The target is PRTRC system protein E from Burkholderiales, possibly a single domain of it. The site combines a hydrophobic patch, formed by helices and a neighbouring strand, with basic side chains around it. The binder is a helical miniprotein of 91 residues.

Target sequence: MSKITVPMVEVTVRRDANTITPVAVPPYELTMLRQMFGKENVNGDKVVGHIEVDPAGEHERLSAKYGAQKVVKVYGDDGGERLQEMVEKAAVKAKEPTKAEKAAAEKAAKEAEEAARKAAEAAAQ

Starting binder: GAKRMIRIIKILIKIIAQLYKVDPSAAFDLLDRAIISLSRFINRYYNNGDDDDDDDDDDGLSPEELLDRMYILLWDLHQLREILIILYRNQ

The predicted pose of the binder on its target:
Amino acid sequence: MSKITVPMVEVTVRRDANTITPVAVPPYELTMLRQMFGKENVNGDKVVGHIEVDPAGEHERLSAKYGAQKVVKVYGDDGGERLQEMVEKAAVKAKEPTKAEKAAAEKAAKEAEEAARKAAEAAAQ
Amino acid sequence: GAKRMIRIIKILIKIIAQLYKVDPSAAFDLLDRAIISLSRFINRYYNNGDDDDDDDDDDGLSPEELLDRMYILLWDLHQLREILIILYRNQ
């Protein structure tokens, strides 16, 4: 049930001299594309977005897209255990607050505290 | 056989693209049927290795190479599906 966030990496897949197809896929799916088309024909490394995935569900998704036997060949005949580990390893951490965001939170906290103090003072009147 | 299925799927890709212009619902239905048919054929081919006599002699294509070509066509059908979904949403 827990979904995680994984990056979407844009690559180009060279099908022949005249056909180059851009796609965006998670990093663990690049392993499949490289197996299918050859490493030299799958080019790129630019993150262009993020998606939410269920790590346990990616084995089924890839099996439908690429074929069950192909998924077994590329990721192993283990019911999707290795693939699930690859998906979890691809997870991006929650964005850490920048220095500016931390400063803004501290400022907001100080402002809230001052407002509460002023309200208490007004009530004591 | 494998060669015939490959030819049929390549033709269906062209038909689906043209059909979308006049009847998108029918194009999606035909595309989904093509995906199912190719997926089933790949499974039979992988398990049984069934091969019929093709008069078109492409020497040098092993059963494994034909299987690889069918997997690539399956990927192509899924890419087409994603493209058509984007086009449909932008109408």

At the start, the binder's third helix makes most of the contact, setting W75 among target residues that include L33, M36, F37 and Y66. All structures and effects on binding described here are computed predictions, not measurements.

The first variant, I72W with H78Y in the binder, is predicted to weaken binding greatly. In the starting design, I72 rests on target F37, while H78 lies against K65 and hydrogen bonds to the backbone of A64. Both replacements are bulkier and may crowd these sites, but the variant has no reliable pose in which to check.

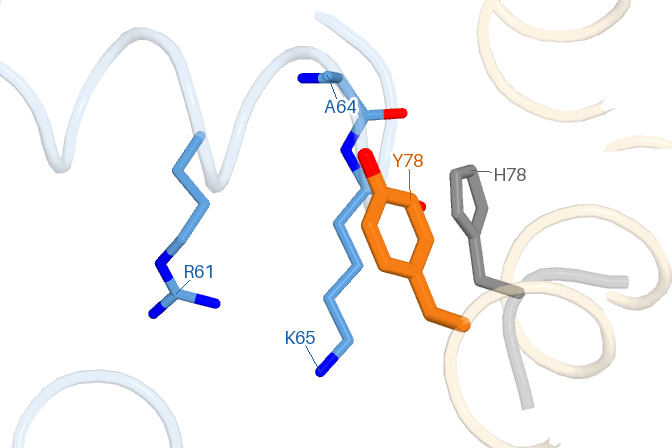
H78Y near target R61, A64 and K65, with the old side chain gray, the new one orange and target residues blue, as in every close-up. Here and below, any dashes link polar atoms that lie close in one sampled model; the text follows the consensus of the predictions, so the two can differ.

I72Q, L74W and Q79F together likely make a far looser binder, and no dependable complex emerges. Glutamine brings a polar amide to the hydrophobic contact with target F37, tryptophan needs much more room than the leucine lying on Y66, and phenylalanine enlarges a side chain that only grazed V23 and K65. Any of them could be responsible.

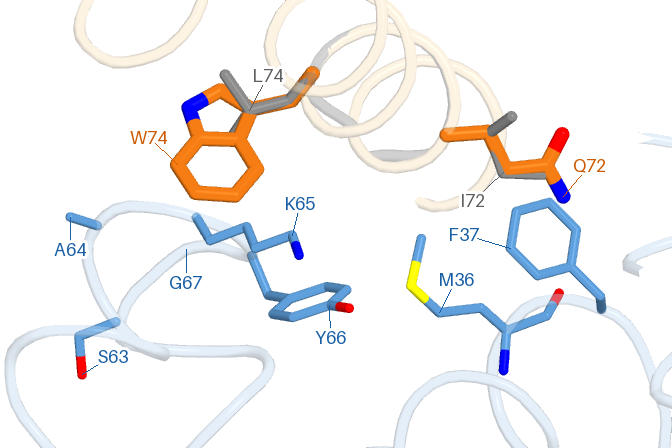
L74W and I72Q overlaid on the earlier pose, near target M36, F37 and Y66.

Were the binder to take on Y46D, D68E and L74A, the expected result would be a large loss of binding. The substitutions remove the second-helix ring that packs on target Q69, lengthen the acid paired with K70, and trim the leucine against Y66. The model cannot place this variant with confidence, so lost packing is only a plausible cause.

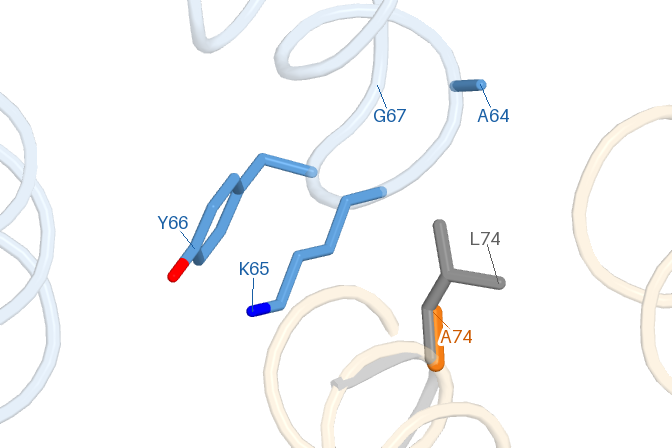
L74A overlaid on the earlier pose, beside target A64, K65, Y66 and G67.

With N43T and Y71M, predicted binding is sharply diminished, and the binder's position becomes uncertain. N43 only brushes target Q69, whereas Y71 packs on K70. A flat ring can support the hydrocarbon stretch of a lysine, and flexible methionine may do this less well, though N43T could also contribute.

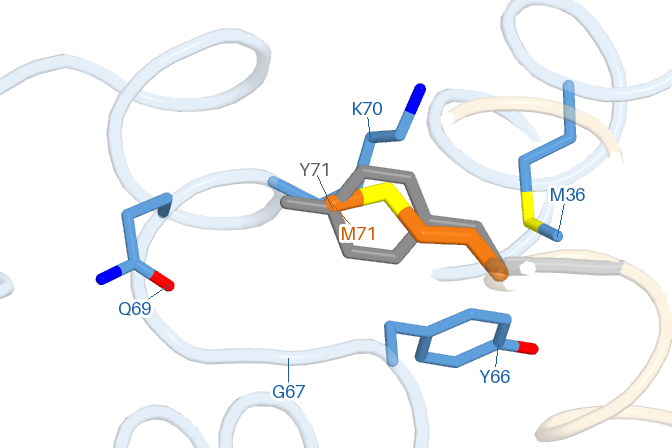
Y71M overlaid on the earlier pose, near target G67, Q69 and K70.

Y71F with H78N is a probable wash for binding, so the starting design stays. F71 packs on target K70 as the tyrosine did, suggesting that the hydroxyl is dispensable. N78 still lies against K65 and still hydrogen bonds to the target backbone, now at K65 instead of A64. Each replacement seems able to do its predecessor's job.

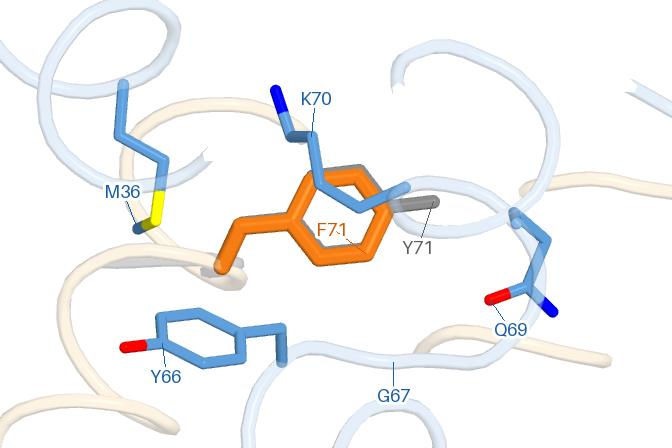
Y71F near target G67 and K70, with the old binder overlaid on the new pose.

The combination of L74S, Q79N and E82A is predicted to weaken binding severely, leaving no trustworthy pose. Q79 and E82 sit at the fringe, each just reaching target K65. Serine in place of L74 offers little hydrophobic surface to Y66, which is the readiest explanation, though it is not tested separately.

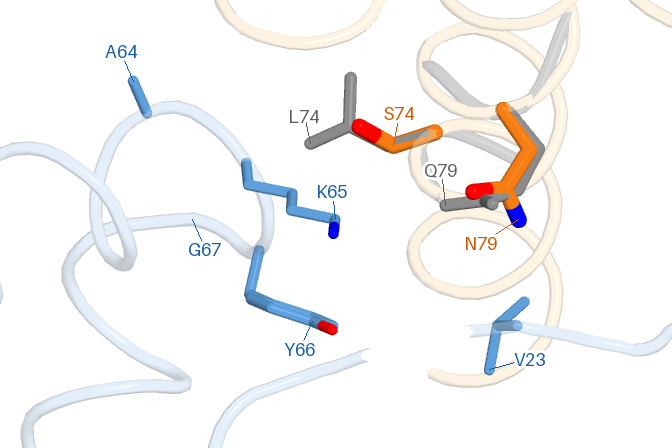
L74S and Q79N overlaid on the earlier pose, near target V23, K65 and Y66.

Y46I, Y71H and E82D likely loosen binding. I46 still packs on target Q69 and H71 on K70, while the shorter D82 loses its faint contact with K65. The main pairings survive, so the decline may reflect their quality: histidine is smaller and more polar than tyrosine, and isoleucine has no flat face.

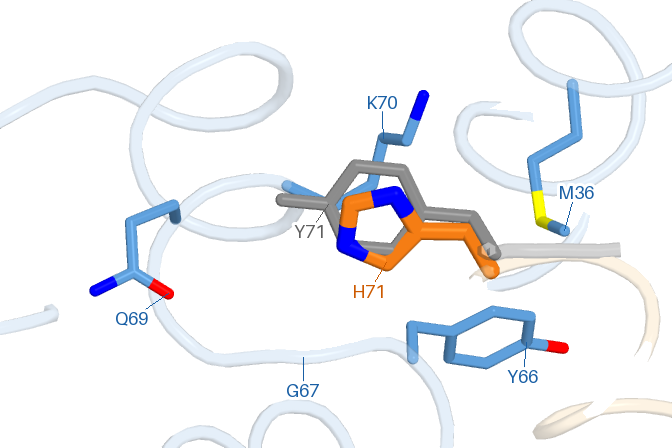
Y71H among target M36, Y66, G67, Q69 and K70.

Adopting E64N, Y71G and E82L would bring a large predicted loss of binding, with no settled placement on the target. The two glutamates make only glancing contacts, with target K73 and K65, but replacing them removes negative charge near a basic surface. Glycine takes away the ring against K70 and also tends to destabilize a helix.

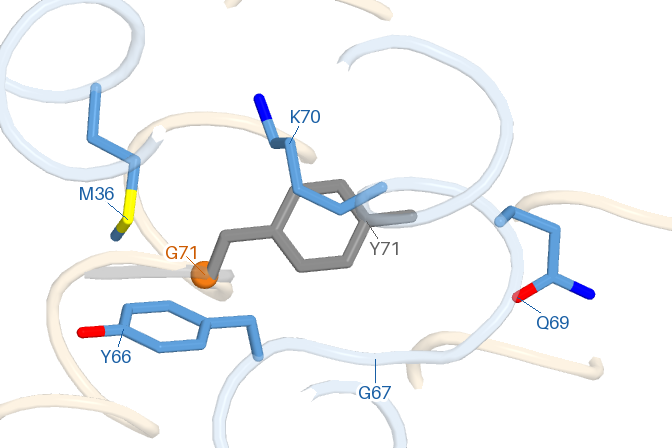
Y71G overlaid on the earlier pose, near target Y66, G67 and K70.

For the variant carrying Y46F, E64S and D76A, computed binding is greatly diminished and the pose is unreliable. Phenylalanine retains a ring that could meet target Q69, and E64 hardly reaches K73. Alanine, however, cannot form the salt bridge between D76 and target R15, making it the leading suspect.

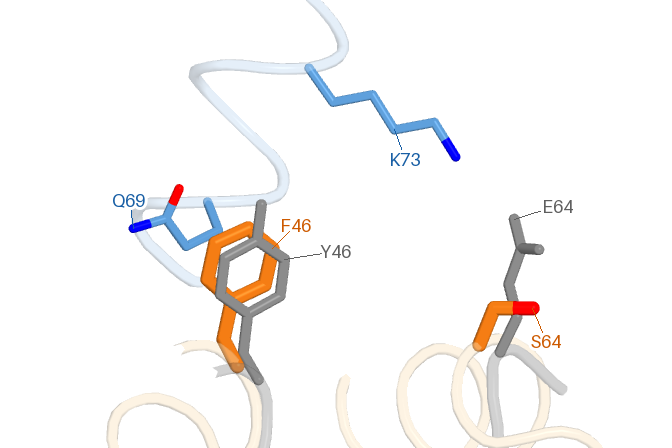
Y46F and E64S with target Q69 and K73.

Y46H, D76S and Q79N amount to a probable severe impairment, again without a credible complex. Serine is polar but has no charge to pair with target R15. The ring on Q69 also shrinks, as does the amide near V23 and K65, so the salt bridge cannot be singled out.

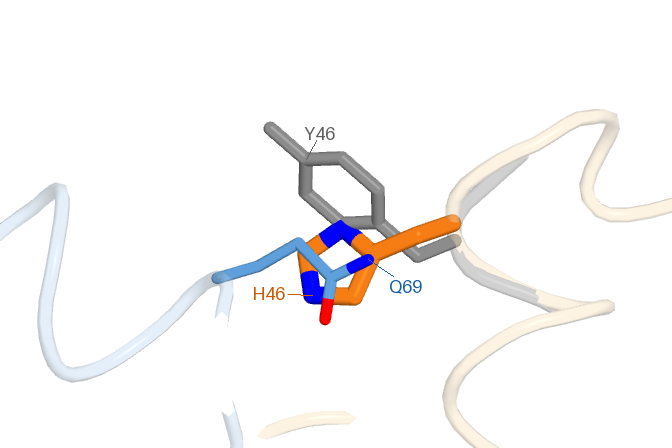
Y46H overlaid on the earlier pose, beside target Q69.

The pair D76E and Q79S is predicted to weaken binding greatly. E76 keeps the salt bridge to target R15 and also packs against it, while S79 loses the light contact with V23 and K65. The contacts do not explain so large a drop. The longer acid may fit poorly, or Q79 may matter more than it appears to.

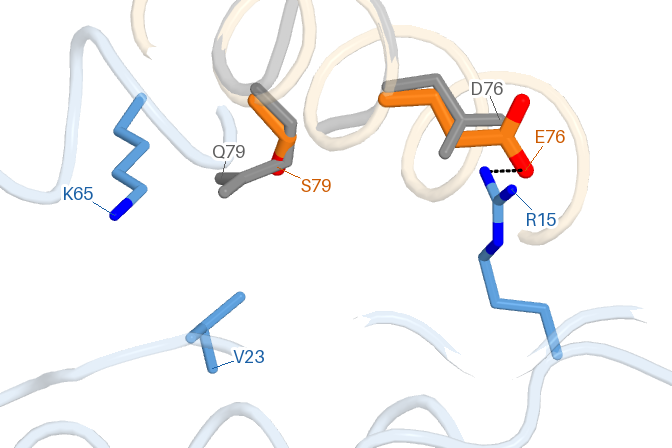
D76E and Q79S with target R15, V23 and K65.

I11R, K21L and W75Y likely make a tighter binder, and all three are carried forward in the new best design so far. Binder positions 11 and 21, in the first helix, have no steady target contact before or after. Y75 keeps the packing on target L33, M36, F37 and Y66, gives up V13, T21 and V23, and gains K65. The smaller ring may seat better toward the helices, although the other substitutions could help through the binder's fold.

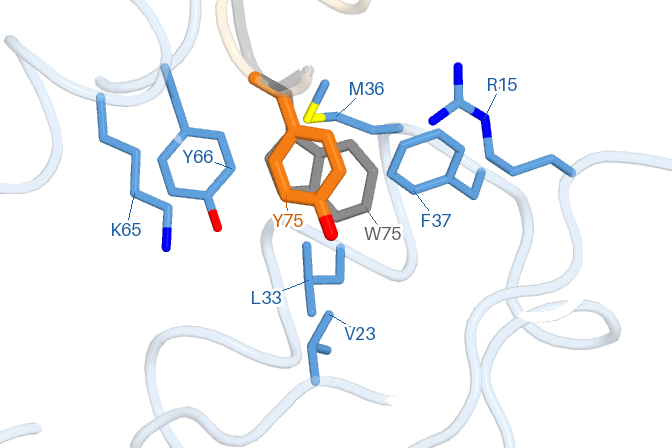
W75Y near target L33, M36, F37, K65 and Y66, with the old binder overlaid on the new pose.

Were this design to take on L74W and Q79V, the modelled result would be a large loss of binding, with no convincing pose. L74 now packs on both target K65 and Y66, where tryptophan may be too large. Valine replaces the glutamine skimming V23 and K65 with a branched side chain less suited to a helix.

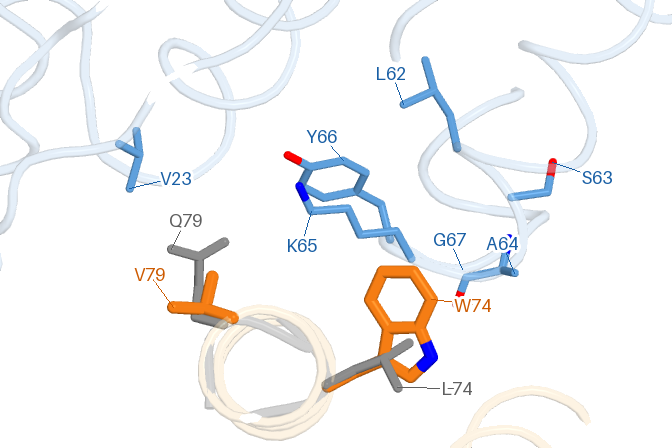
L74W and Q79V overlaid on the earlier pose, near target V23, K65 and Y66.

With Y46N and Y71N, expected binding is strongly diminished and the model finds no firm placement. The rings that pack on target Q69 and K70 both become short amides. This stretch of the target, polar as it is, seems to need a broad surface to lie against.

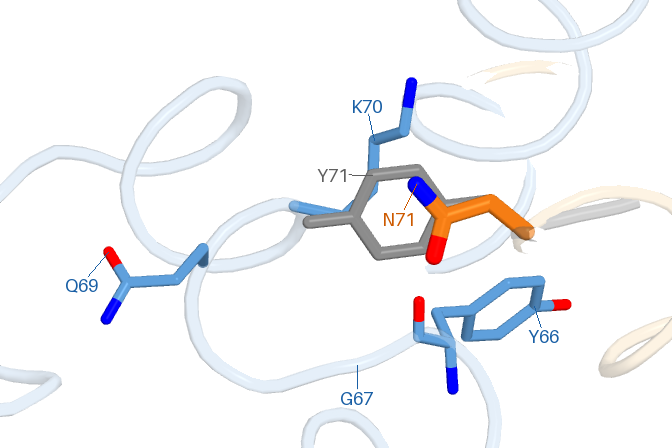
Y71N overlaid on the earlier pose, near target G67, Q69 and K70.

I8R with Y71F is a probable improvement in binding, and both join the best design so far. Binder position 8 makes no steady target contact with either side chain. F71 keeps its packing on target K70 and adds G67, where the absence of a side chain lets a ring approach the backbone. Y71F was previously part of a neutral pair, so the gain may depend on I8R or on the changed background.

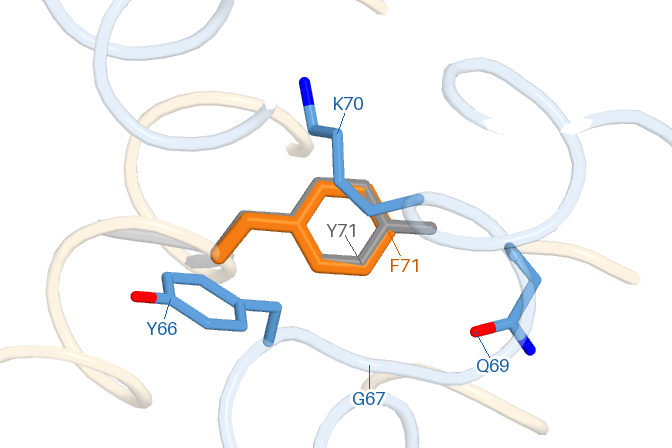
Y71F against target Y66, G67, Q69 and K70.

The triple substitution A17F, I42Y and Q79R is predicted to weaken binding drastically, and the pose is left in doubt. In the best design so far, binder A17 packs on A123 and A124 in the target's C-terminal helix, a close fit that phenylalanine could disrupt. Tyrosine adds bulk where I42 grazes Q69, and arginine puts positive charge near K65.

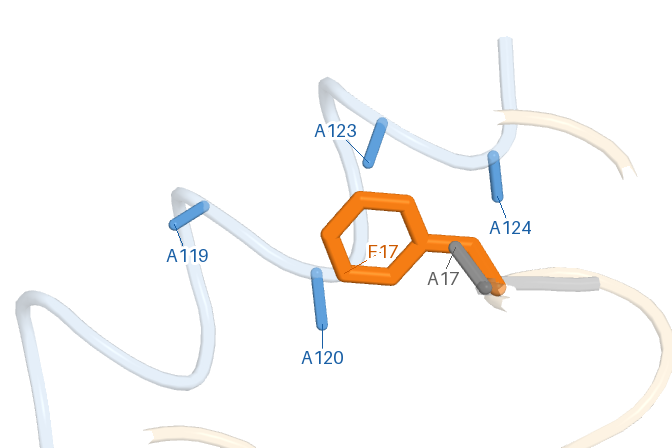
A17F overlaid on the earlier pose, near target A119, A120, A123 and A124.

Q18Y, I42T and D68E likely give a looser binder. E68 preserves the salt bridge to target K70, and T42 loses only a marginal contact with Q69. Y18, however, loses glutamine's packing on A124 and its hydrogen bond to that backbone. Binder A17 also leaves A123 and A124, and L87 leaves A116, suggesting a weaker hold on the C-terminal helix.

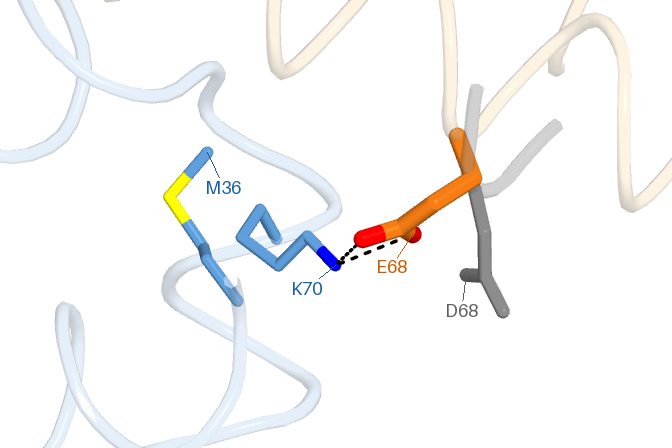
D68E with target M36 and K70.

Introducing F71I and N90K would cause a predicted loss of binding. I71 still packs on target K70 but no longer on G67. N90 packs on and hydrogen bonds to E113, whereas K90 merely grazes R117, forming no salt bridge with E113 despite the opposite charge. Binder Q18 also loses its hydrogen bond to A124, and I72 its packing on M36.

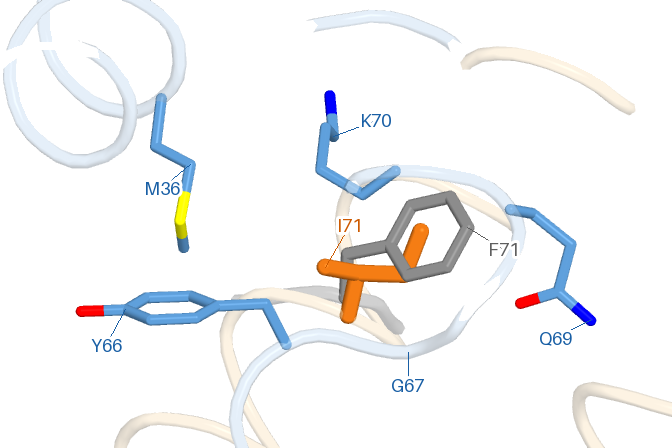
F71I among target M36, Y66, G67, Q69 and K70.

With R8I, Y75W and I86F, predicted binding is greatly diminished. Position 8 still has no steady target contact. W75 regains target V13, T21 and V23 but loses K65, and F86 loses the packing that isoleucine had on E113 and A116. Binder A17 comes away from A123 and A124, and I72 from M36. The result fits a preference for tyrosine at 75 without isolating it.

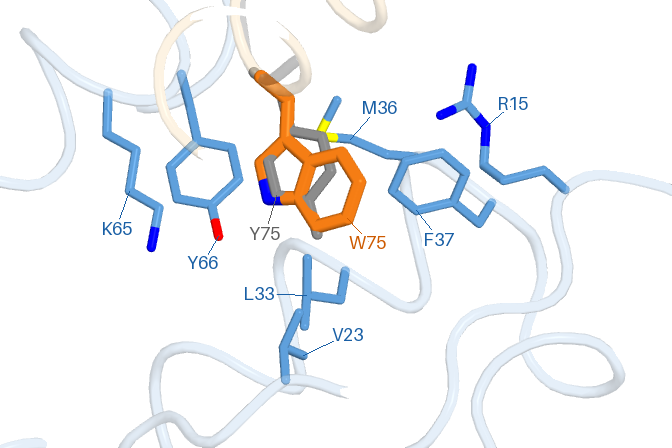
Y75W among target R15, V23, L33, M36, F37, K65 and Y66.

The best design overall carries I8R, I11R, K21L, Y71F and W75Y. It is predicted to bind far better than the start, with a confidently modelled interface.

Final binder: GAKRMIRRIKRLIKIIAQLYLVDPSAAFDLLDRAIISLSRFINRYYNNGDDDDDDDDDDGLSPEELLDRMFILLYDLHQLREILIILYRNQ

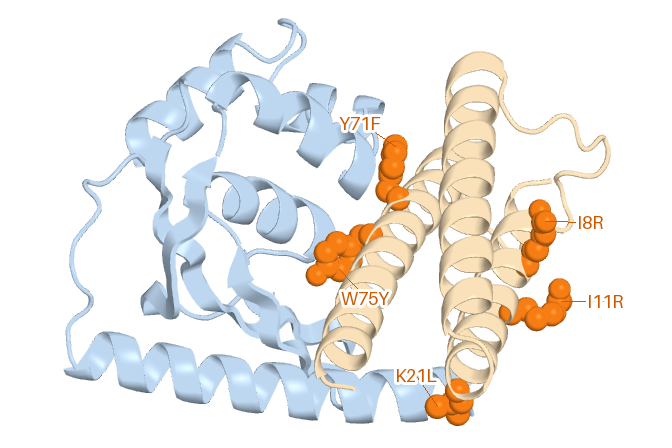
The final complex, with the target pale blue, the binder pale orange and side chains that differ from the start as orange spheres.

The predictions favor a third helix with closely fitted hydrophobic side chains at its centre: binder Y75 on target L33, F37, K65 and Y66, I72 on M36 and F37, L74 on K65 and Y66, and a six-membered ring, preferably F71, on G67 and K70. Around these, they favor aspartates at binder 68 and 76 for target K70 and R15, a backbone hydrogen-bonding partner at 78, and Y46 and N43 against Q69.

The target's alanine-rich C-terminal helix provides a second surface. It is modelled against binder K14, a small A17 and the aliphatic I83, I86 and L87, with the amides of Q18 and N90 hydrogen bonding to A124 and E113. Binder R8, R11 and L21 accompany the predicted gains without steady target contact.

The predictions argue against extra bulk at binder 17, 72, 74, 75 or 86, small side chains at 74, non-aromatic or more polar ones at 71, and loss of the acid at 76. Every variant altering Y46 or Q79 also fares worse. Because substitutions always come in groups, these preferences remain inferences for any single position.